# Side-chain replacements in an antibody against a tail assembly chaperone

The target, a tail assembly chaperone or one domain of it: MPDMPYMERVGRQFVSDMNEVLTGIDRINSLRAVAKPANREKADKYLKLYTEQNLPPKTMAEWRVLRDGMIKRLRG

The starting antibody Fv: VH: QVELVQSGAEVKKPGESLKISCKGSGYTFTEYHIGWVRQAPGKGLEWMGEIHPAYGIAEYSPSFQGQVTISADKSISTAYLQWSSLKASDTAMYYCARENGKLDIMDYWGQGTLVTVSS VL: DIALTQPASVSGSPGQSITISCTGTSSDISRFDYVSWYQQHPGKAPKLMIYEVSKRASGVSNRFSGSKSGNTASLTISGLQAEDEADYYCSSDGYGDVPWVFGGGTKLTVL

The two are predicted to dock like this:
């Protein structure tokens, strides 16, 4: 059987990652709501490169790159 | 330590094809975009486009859309910039850089690849 | 077409302070929270010096400082040294459908 402290650490990491994803989505939505139309279009074009190919992020690293790319485009 | 190493200088004639490379080391290659930046002789820096190495998905500046191909092979941590038919106006220094979109920076740069296109 | 305007050249003597400006054509101040500065010596790749307007990259001397006012960012080099002679580029988010833009560059000459 896996060590109980080990399994607890794994579970805590999963929850932490899930919260990071949800927080990023909330931030993207908030930025999009107040973004200039050109910035929304720039961000939508970027995201479309992934959604049209059905390429969702599979790791936290992939998510962070996509999230940061979206935030960059929406705020600028 | 993070390093981007580019392929060597190229001397070409108009109409020839070319593919130059940028190999990343000292970090997880798929965790950052790789951008390509052109610098014509005596001129400034010009962003050409970027690639997300995990997906092989590139985005291009409108000035370069259809002019070059950006690709990557994540199994060897390498990004590429490619022309199907070079023009004399493609003579420039080409840099790759690791992009951090969170901080709006290019924190590590390759040493550059000089491409000379002349008859 | 340059969205970030820099002076073509600036000069100073050793020990002086100089300032290089980077002015956007937009009044969008939030865009200028993420200005970065790059130093490029002849024949060398650019090197990140300043990010997020005023934060120094690792290993960069505290002689280099950044600031902004409105849609103008500034790079200030104090205690000017001969080795500071280089081209300097500001960078920020691009206009329209370009996510990255550089200023036209400023050649710093140390007399």
């Amino acid at each position: 059987m896996p060590d109980m402290p080990y399994m607890e650490r794994v579970g805590r990491q999963f929850v932490s990652d899930m919260n990071e994803v949800l927080t990023g989505i909330d931030r993207i939505n908030s930025l999009r709501a107040v973004a200039k139309p050109a910035n929304r279009e720039k961000a939508d074009k970027y995201l479309k490169l992934y959604t049209e190919q059905n390429l969702p992020p599979k790791t936290m690293a992939e998510w962070r790159v996509l999230r940061d790319g979206m935030i960059k485009r929406l705020r600028g | 330590q993070v390093e981007l190493v580019q392929s060597g200088a190229e001397v070409k004639k108009p109409g020839e094809s070319l593919k130059i490379s940028c190999k990343g080391s000292g970090y997880t290659f798929t965790e950052y975009h790789i951008g390509w930046v052109r610098q014509a002789p005596g001129k400034g820096l010009e962003w050409m486009g970027e690639i997300h190495p995990a997906y092989g998905i590139a985005e291009y500046s409108p000035s370069f859309q259809g002019q070059v191909t950006i690709s990557a092979d994540k199994s060897i941590s390498t990004a590429y910039l490619q022309w199907s038919s070079l023009k004399a106006s493609d003579t420039a220094m080409y840099y790759c850089a690791r992009e951090n979109g969170k901080l709006d920076i290019m924190d590590y740069w390759g040493q550059g690849t000089l491409v000379t296109v002349s008859s | 077409d340059i969205a970030l305007t820099q002076p073509a050249s600036v000069s100073g003597s050793p020990g002086q302070s100089i300032t290089i400006s980077c002015t956007g054509t937009s009044s969008d101040i939030s865009r200028f929270d993420y200005v970065s500065w790059y130093q490029q010596h002849p024949g060398k790749a650019p090197k990140l010096m300043i990010y997020e307007v005023s934060k120094r990259a690792s290993g960069v001397s505290n002689r280099f400082s950044g600031s902004k006012s409105g849609n103008t960012a500034s790079l200030t080099i104090s205690g000017l040294q001969a080795e500071d002679e280089a081209d300097y580029y500001c960078s920020s988010d691009g206009y329209g459908d370009v996510p990255w833009v550089f200023g036209g560059g400023t050649k710093l000459t140390v007399l």

The site is mostly helical. It offers nonpolar surface at target Tyr46, Leu49, Tyr50 and Val65, acidic groups at Glu62 and Asp68, and positive charge at Lys36, Lys42, Lys72, Arg73 and Arg75.

Every structure and binding effect described here is a computational prediction, not a measurement. Antibody residues are labelled heavy or light, and all others are the target's. Numbering runs sequentially along each chain. Each trial is compared with the parent, the best design so far.

## Trial 1

Heavy Y32V, heavy E50Y and light D28E make the antibody far less likely to bind, by the model. No reliable pose emerges, and the parent stays. Heavy Glu50 forms a salt bridge with target Arg73 that tyrosine cannot reproduce, a plausible cost, though the other replacements may contribute.

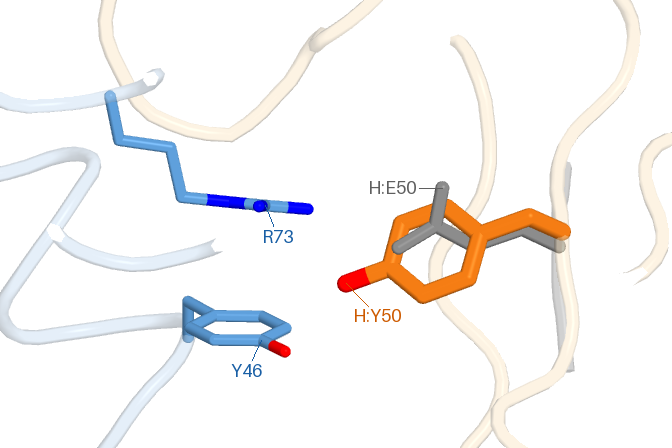
Heavy E50Y laid onto the parent's pose near target Tyr46 and Arg73, with the old side chain gray, the new one orange and target residues blue. Dashes in these pictures mark polar contacts in a single prediction; the text goes by what most predictions agree on, which may be fewer bonds.

## Trial 2

With heavy Y55L and heavy D104N, the design is predicted to bind better and becomes the parent. Heavy Leu55 still rests against target Tyr50 and Glu62 but gives up target Leu55 and Pro56. Heavy Asn104 holds Lys72 by a hydrogen bond instead of a salt bridge, and heavy His52 gains a hydrogen bond to the Glu62 backbone. These contacts do not clearly explain the gain.

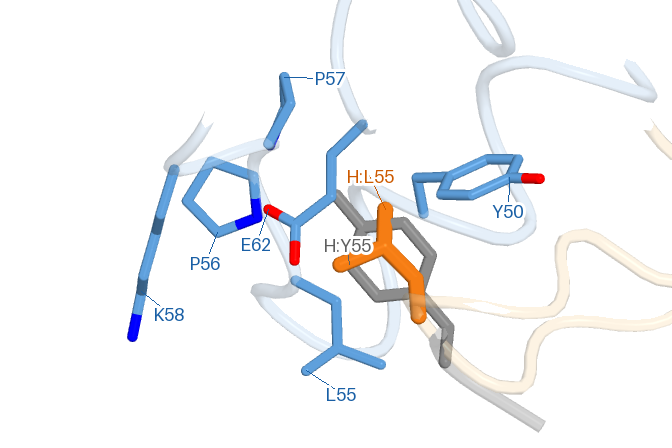
Heavy Y55L beside target Tyr50, Leu55, Pro56 and Glu62.

## Trial 3

Pairing heavy H52A with light S30G gives far worse predicted binding, so neither is kept. The model cannot place the variant with confidence. Alanine may be too small to stand in for heavy His52 against target Tyr50, Glu62 and Val65, whereas light Ser30 has little contact to lose.

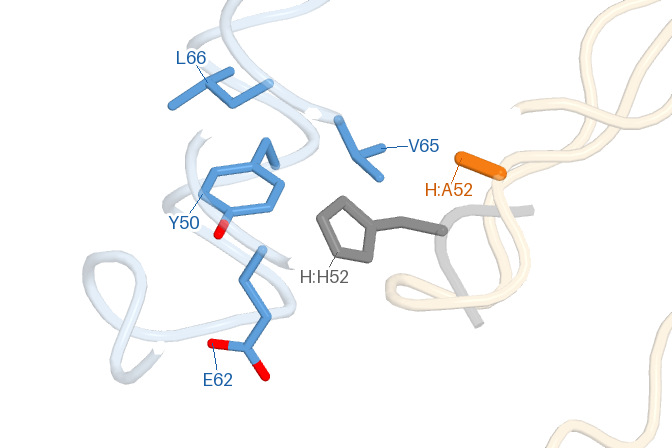
Heavy H52A among target Tyr50, Glu62, Val65 and Leu66.

## Trial 4

Light D33Q and light P99W are predicted to bind far worse together, and both are dropped. The pose is uncertain. In the parent, light Asp33 makes no lasting contact, while light Pro99 lies against target Arg73 and hydrogen-bonds to Lys72 through its backbone. Tryptophan may crowd or reshape this loop.

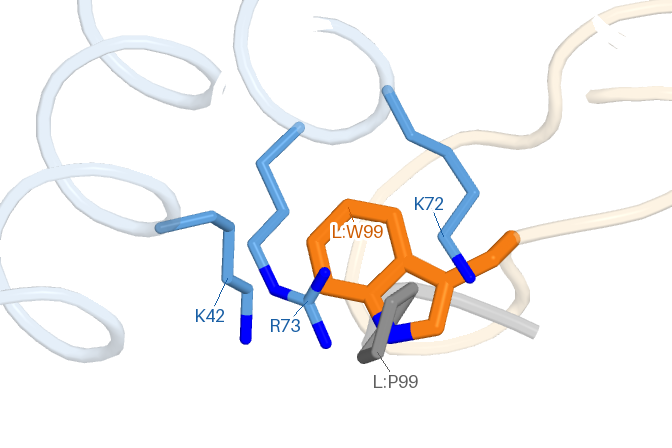
Light P99W near target Lys42, Lys72 and Arg73.

## Trial 5

Light P99W returns with heavy A58I and light D93Q, and the model again finds binding far less likely, with no dependable pose. Heavy Ala58 only grazes the target, but light Asp93 forms salt bridges with Lys72 and Arg75, which neutral glutamine cannot. The repeated tryptophan is suspect, though not tested alone. The parent stands.

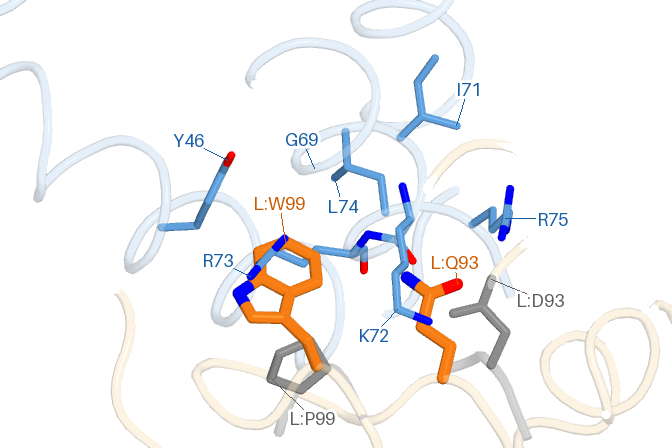
Light P99W and D93Q laid onto the parent's pose near target Lys72, Arg73 and Arg75.

## Trial 6

The variant with heavy E50T, heavy K102Y and light D33Q is predicted to bind far worse and is discarded. It removes the charge that pairs heavy Glu50 with target Arg73, and the lysine lying against Asp68. Poorer charge matching is a possible cause, but there is no trustworthy pose to inspect.

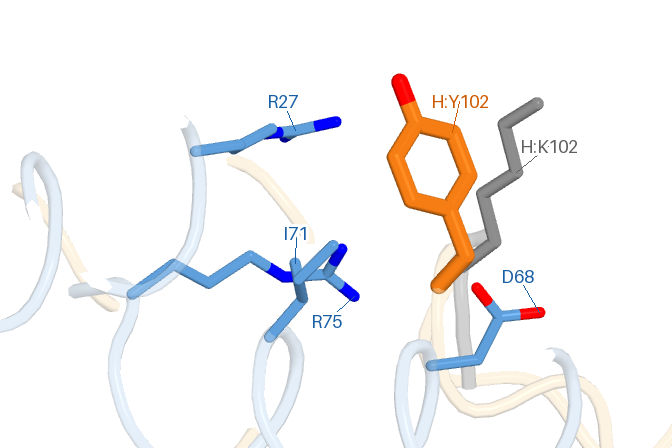
Heavy K102Y laid onto the parent's pose near target Asp68, Ile71 and Arg75.

## Trial 7

After heavy I57P and light D97E, modelled binding is far worse, and the parent remains. No clear pose forms. Heavy Ile57 contacts target Leu49, Tyr50, Gln53 and Leu55, and proline could both reduce that packing and distort the backbone. Light Asp97 only brushes Lys42.

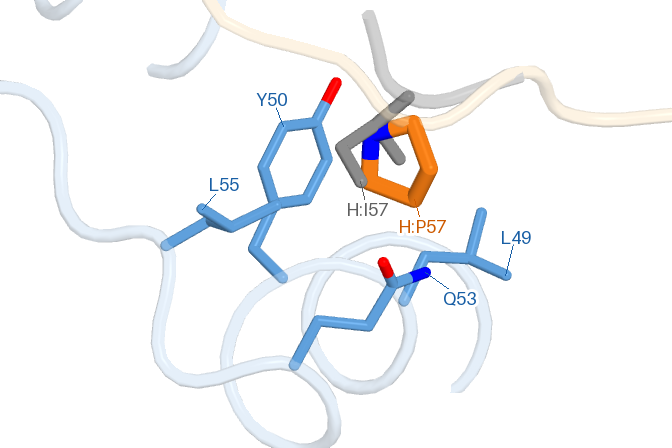
Heavy I57P laid onto the parent's pose beside target Leu49, Tyr50, Gln53 and Leu55.

## Trial 8

Heavy H33S and heavy L55H leave the design far less likely to bind, by the model, and are set aside. The pose is unresolved. Serine is probably too short to reach target Tyr46 and Val65 as heavy His33 does, while histidine brings polarity where heavy Leu55 meets Tyr50.

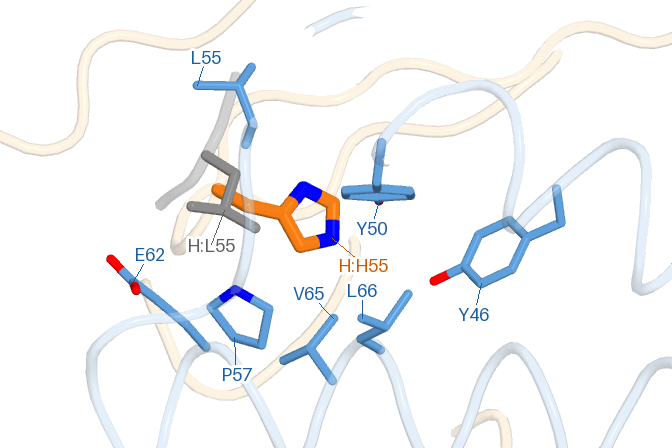
Heavy L55H laid onto the parent's pose near target Tyr46, Tyr50 and Glu62.

## Trial 9

Heavy H52L with heavy G101P is predicted to bind better, giving a new parent. Where heavy Gly101 offers a backbone hydrogen bond to target Arg75, the proline sits against Val65, Asp68 and Gly69, and may also stiffen the loop. Heavy Leu52 trades the histidine's contacts for packing against Tyr46.

The pose shifts too: heavy Thr30 gains a hydrogen bond to Glu62, and heavy His33 leaves Tyr46. Neither replacement can be credited alone.

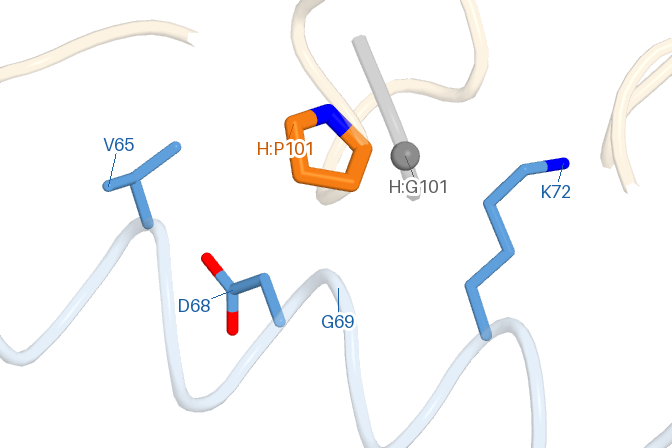
Heavy G101P beside target Val65, Asp68, Gly69 and Lys72.

## Trial 10

Heavy H33Y, light G96D and light D97W make binding more likely, by the model, and all are carried forward. Heavy Tyr33 keeps the contact with target Val65, reaches Gly69 and Arg73, and hydrogen-bonds to the latter. Light Asp96 adds a salt bridge with Lys36.

Light Trp97 gives up the aspartate's salt bridge with Lys42 to spread across Asn39, Lys42, Ala43, Tyr46, Arg73 and Leu74. Lysine and arginine have long hydrocarbon stems, which may explain why an aromatic ring suits this basic patch.

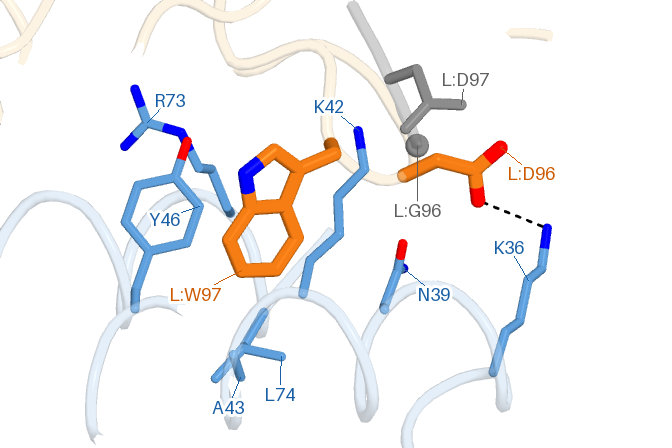
Light D97W and G96D near target Lys36, Lys42, Tyr46, Arg73 and Leu74.

## Trial 11

Predicted binding is far worse with heavy P101Y, light D96N and light W100D, so the parent is retained. Heavy Tyr101 gains a hydrogen bond to target Arg73 but leaves Val65, and heavy Tyr33 loses its packing against Arg73. Light Asn96 loses the Lys36 salt bridge, while light Asp100 swaps packing against Lys72 for a salt bridge. The new polar contacts apparently do not repay the losses.

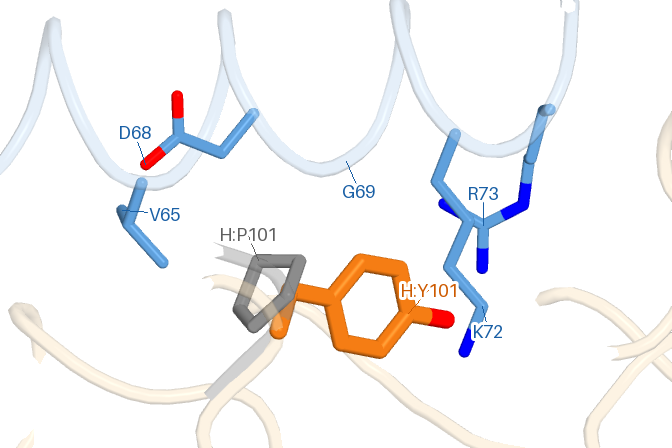
Heavy P101Y among target Val65, Asp68, Gly69, Lys72 and Arg73.

## Trial 12

Combining heavy A54L, light F32L and light W97D lowers the modelled likelihood of binding, and none is kept. Heavy position 54 still touches target Glu62, and light position 32 still has no stable contact. Light Asp97 recovers the Lys42 salt bridge but forfeits the tryptophan's broad packing, the likeliest cause of the decline.

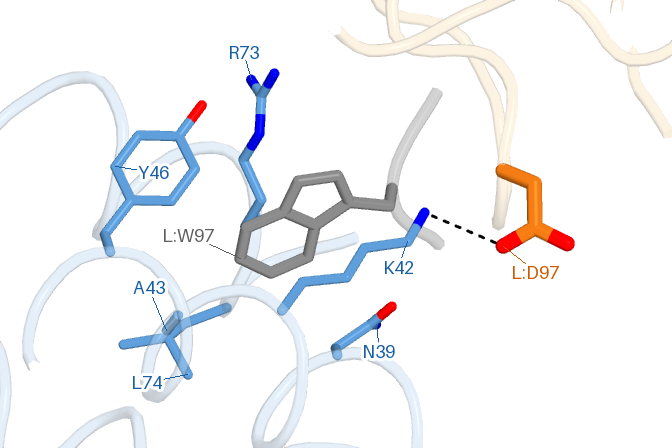
Light W97D beside target Asn39, Lys42, Ala43, Tyr46, Arg73 and Leu74.

## Trial 13

With light Y34R and light D96Y, the antibody is predicted to bind worse, leaving the parent in place. Light Tyr34 rests against target Arg75, whereas arginine puts a probably repulsive charge near Lys72 and Arg75. Light Asp93 also loses its salt bridge to Arg75. Light Tyr96 keeps hold of Lys36, through packing and a hydrogen bond instead of charge.

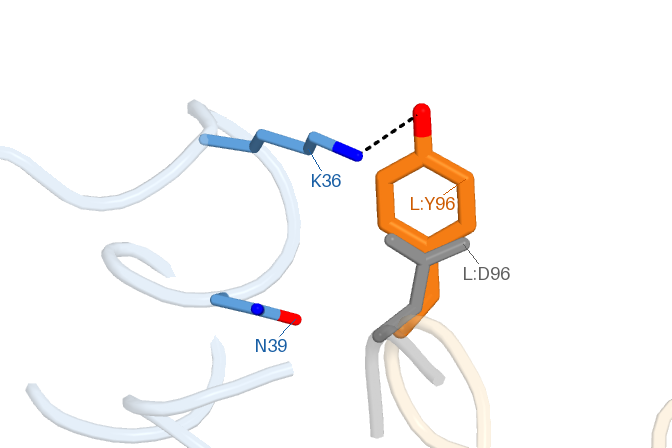
Light D96Y near target Lys36 and Asn39.

## Trial 14

Heavy P101R and light D28Q render binding far less likely, by the model, and are rejected. No convincing pose is found. Light Asp28 scarcely reaches the target, so suspicion falls on the long, flexible arginine, which may fit poorly where heavy Pro101 meets target Val65, Asp68 and Gly69.

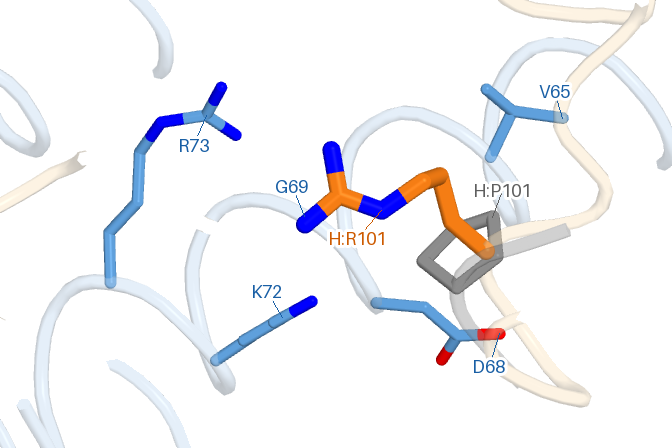
Heavy P101R near target Val65, Asp68, Gly69, Lys72 and Arg73.

## Trial 15

For heavy Y33S, heavy N104L and light D93S, the prediction is far worse binding, and the parent is unchanged. The variant has no reliable pose. Its side chains lack the ring that meets target Arg73, the amide that hydrogen-bonds to Lys72, and the charge that pairs with Lys72 and Arg75. Any of these losses could matter.

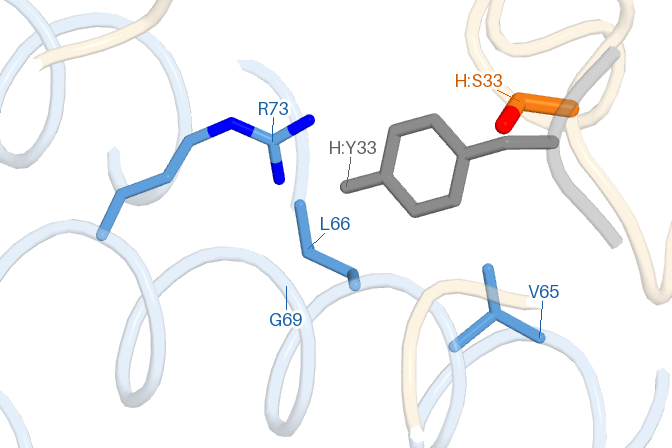
Heavy Y33S beside target Val65, Leu66, Gly69 and Arg73.

## Trial 16

Heavy T30D plus heavy Y33I is predicted to bind far worse and goes no further. Heavy Asp30 replaces a hydrogen bond to target Glu62 with a close approach of two negative charges. Heavy Ile33 keeps Val65 but loses Gly69 and Arg73. Repulsion and shorter reach may both contribute.

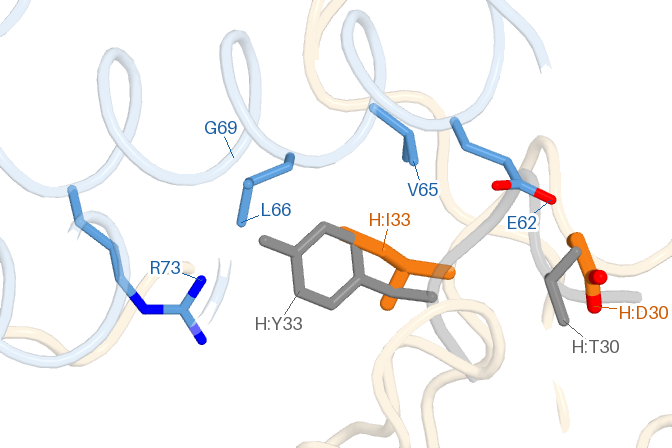
Heavy Y33I and T30D near target Glu62, Val65, Gly69 and Arg73.

## Trial 17

Heavy Y33F, heavy N104Q and light W100Q make the design far less likely to bind, by the model, so the parent stays. Heavy Phe33 and heavy Gln104 preserve their packing but lose hydrogen bonds to target Arg73 and Lys72, respectively. Light Gln100 lacks the tryptophan's contact with Lys72, and light Pro99 lets go of that lysine too. Even conservative replacements may unsettle a polar network.

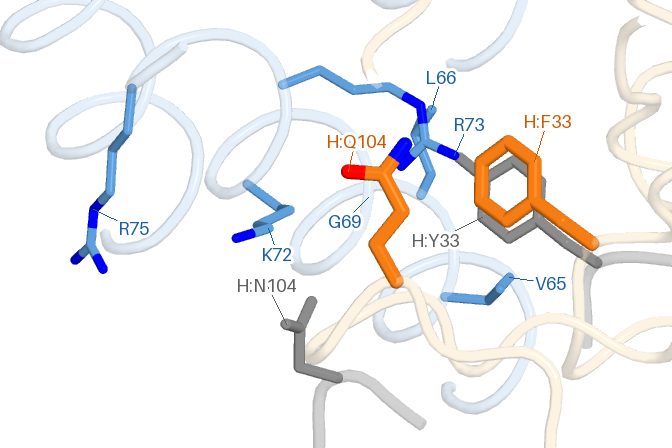
Heavy Y33F and N104Q near target Val65, Gly69, Lys72 and Arg73.

## The final design and what the target wants

The best design comes from trial 10 and is predicted to bind far better than the start, with a confidently modelled interface. It carries heavy H33Y, H52L, Y55L, G101P and D104N, with light G96D and D97W.

Its sequence: VH: QVELVQSGAEVKKPGESLKISCKGSGYTFTEYYIGWVRQAPGKGLEWMGEILPALGIAEYSPSFQGQVTISADKSISTAYLQWSSLKASDTAMYYCARENPKLNIMDYWGQGTLVTVSS VL: DIALTQPASVSGSPGQSITISCTGTSSDISRFDYVSWYQQHPGKAPKLMIYEVSKRASGVSNRFSGSKSGNTASLTISGLQAEDEADYYCSSDGYDWVPWVFGGGTKLTVL

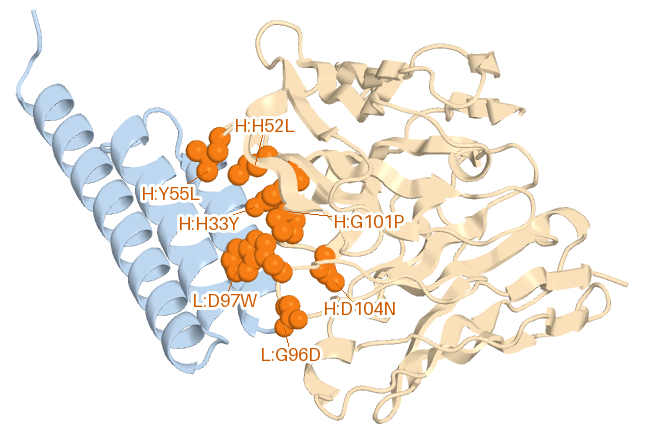
The final complex, with the target pale blue, the antibody pale orange and side chains that differ from the start as orange spheres.

The predictions favor aromatic packing around target Arg73, from tyrosine at heavy 33 and tryptophan at light 97, beside a compact proline at heavy 101. Aliphatic side chains at heavy 52, 55 and 57 cover target Tyr46, Leu49, Tyr50 and Leu66.

They also favor acidic partners for the target's positive charges: heavy Glu50 for Arg73, heavy Glu59 for Lys42, light Asp96 for Lys36, and light Asp93 for Lys72 and Arg75. Neutral heavy Asn104, light Pro99 and light Trp100 complete the setting of Lys72, and heavy Thr30 hydrogen-bonds to Glu62.

The model argues against like charges at heavy 30 and light 34, bulky residues at heavy 101 and light 99, very small ones at heavy 33 and 52, and trading tryptophan packing for a salt bridge. Because every trial combines replacements, each preference remains an inference.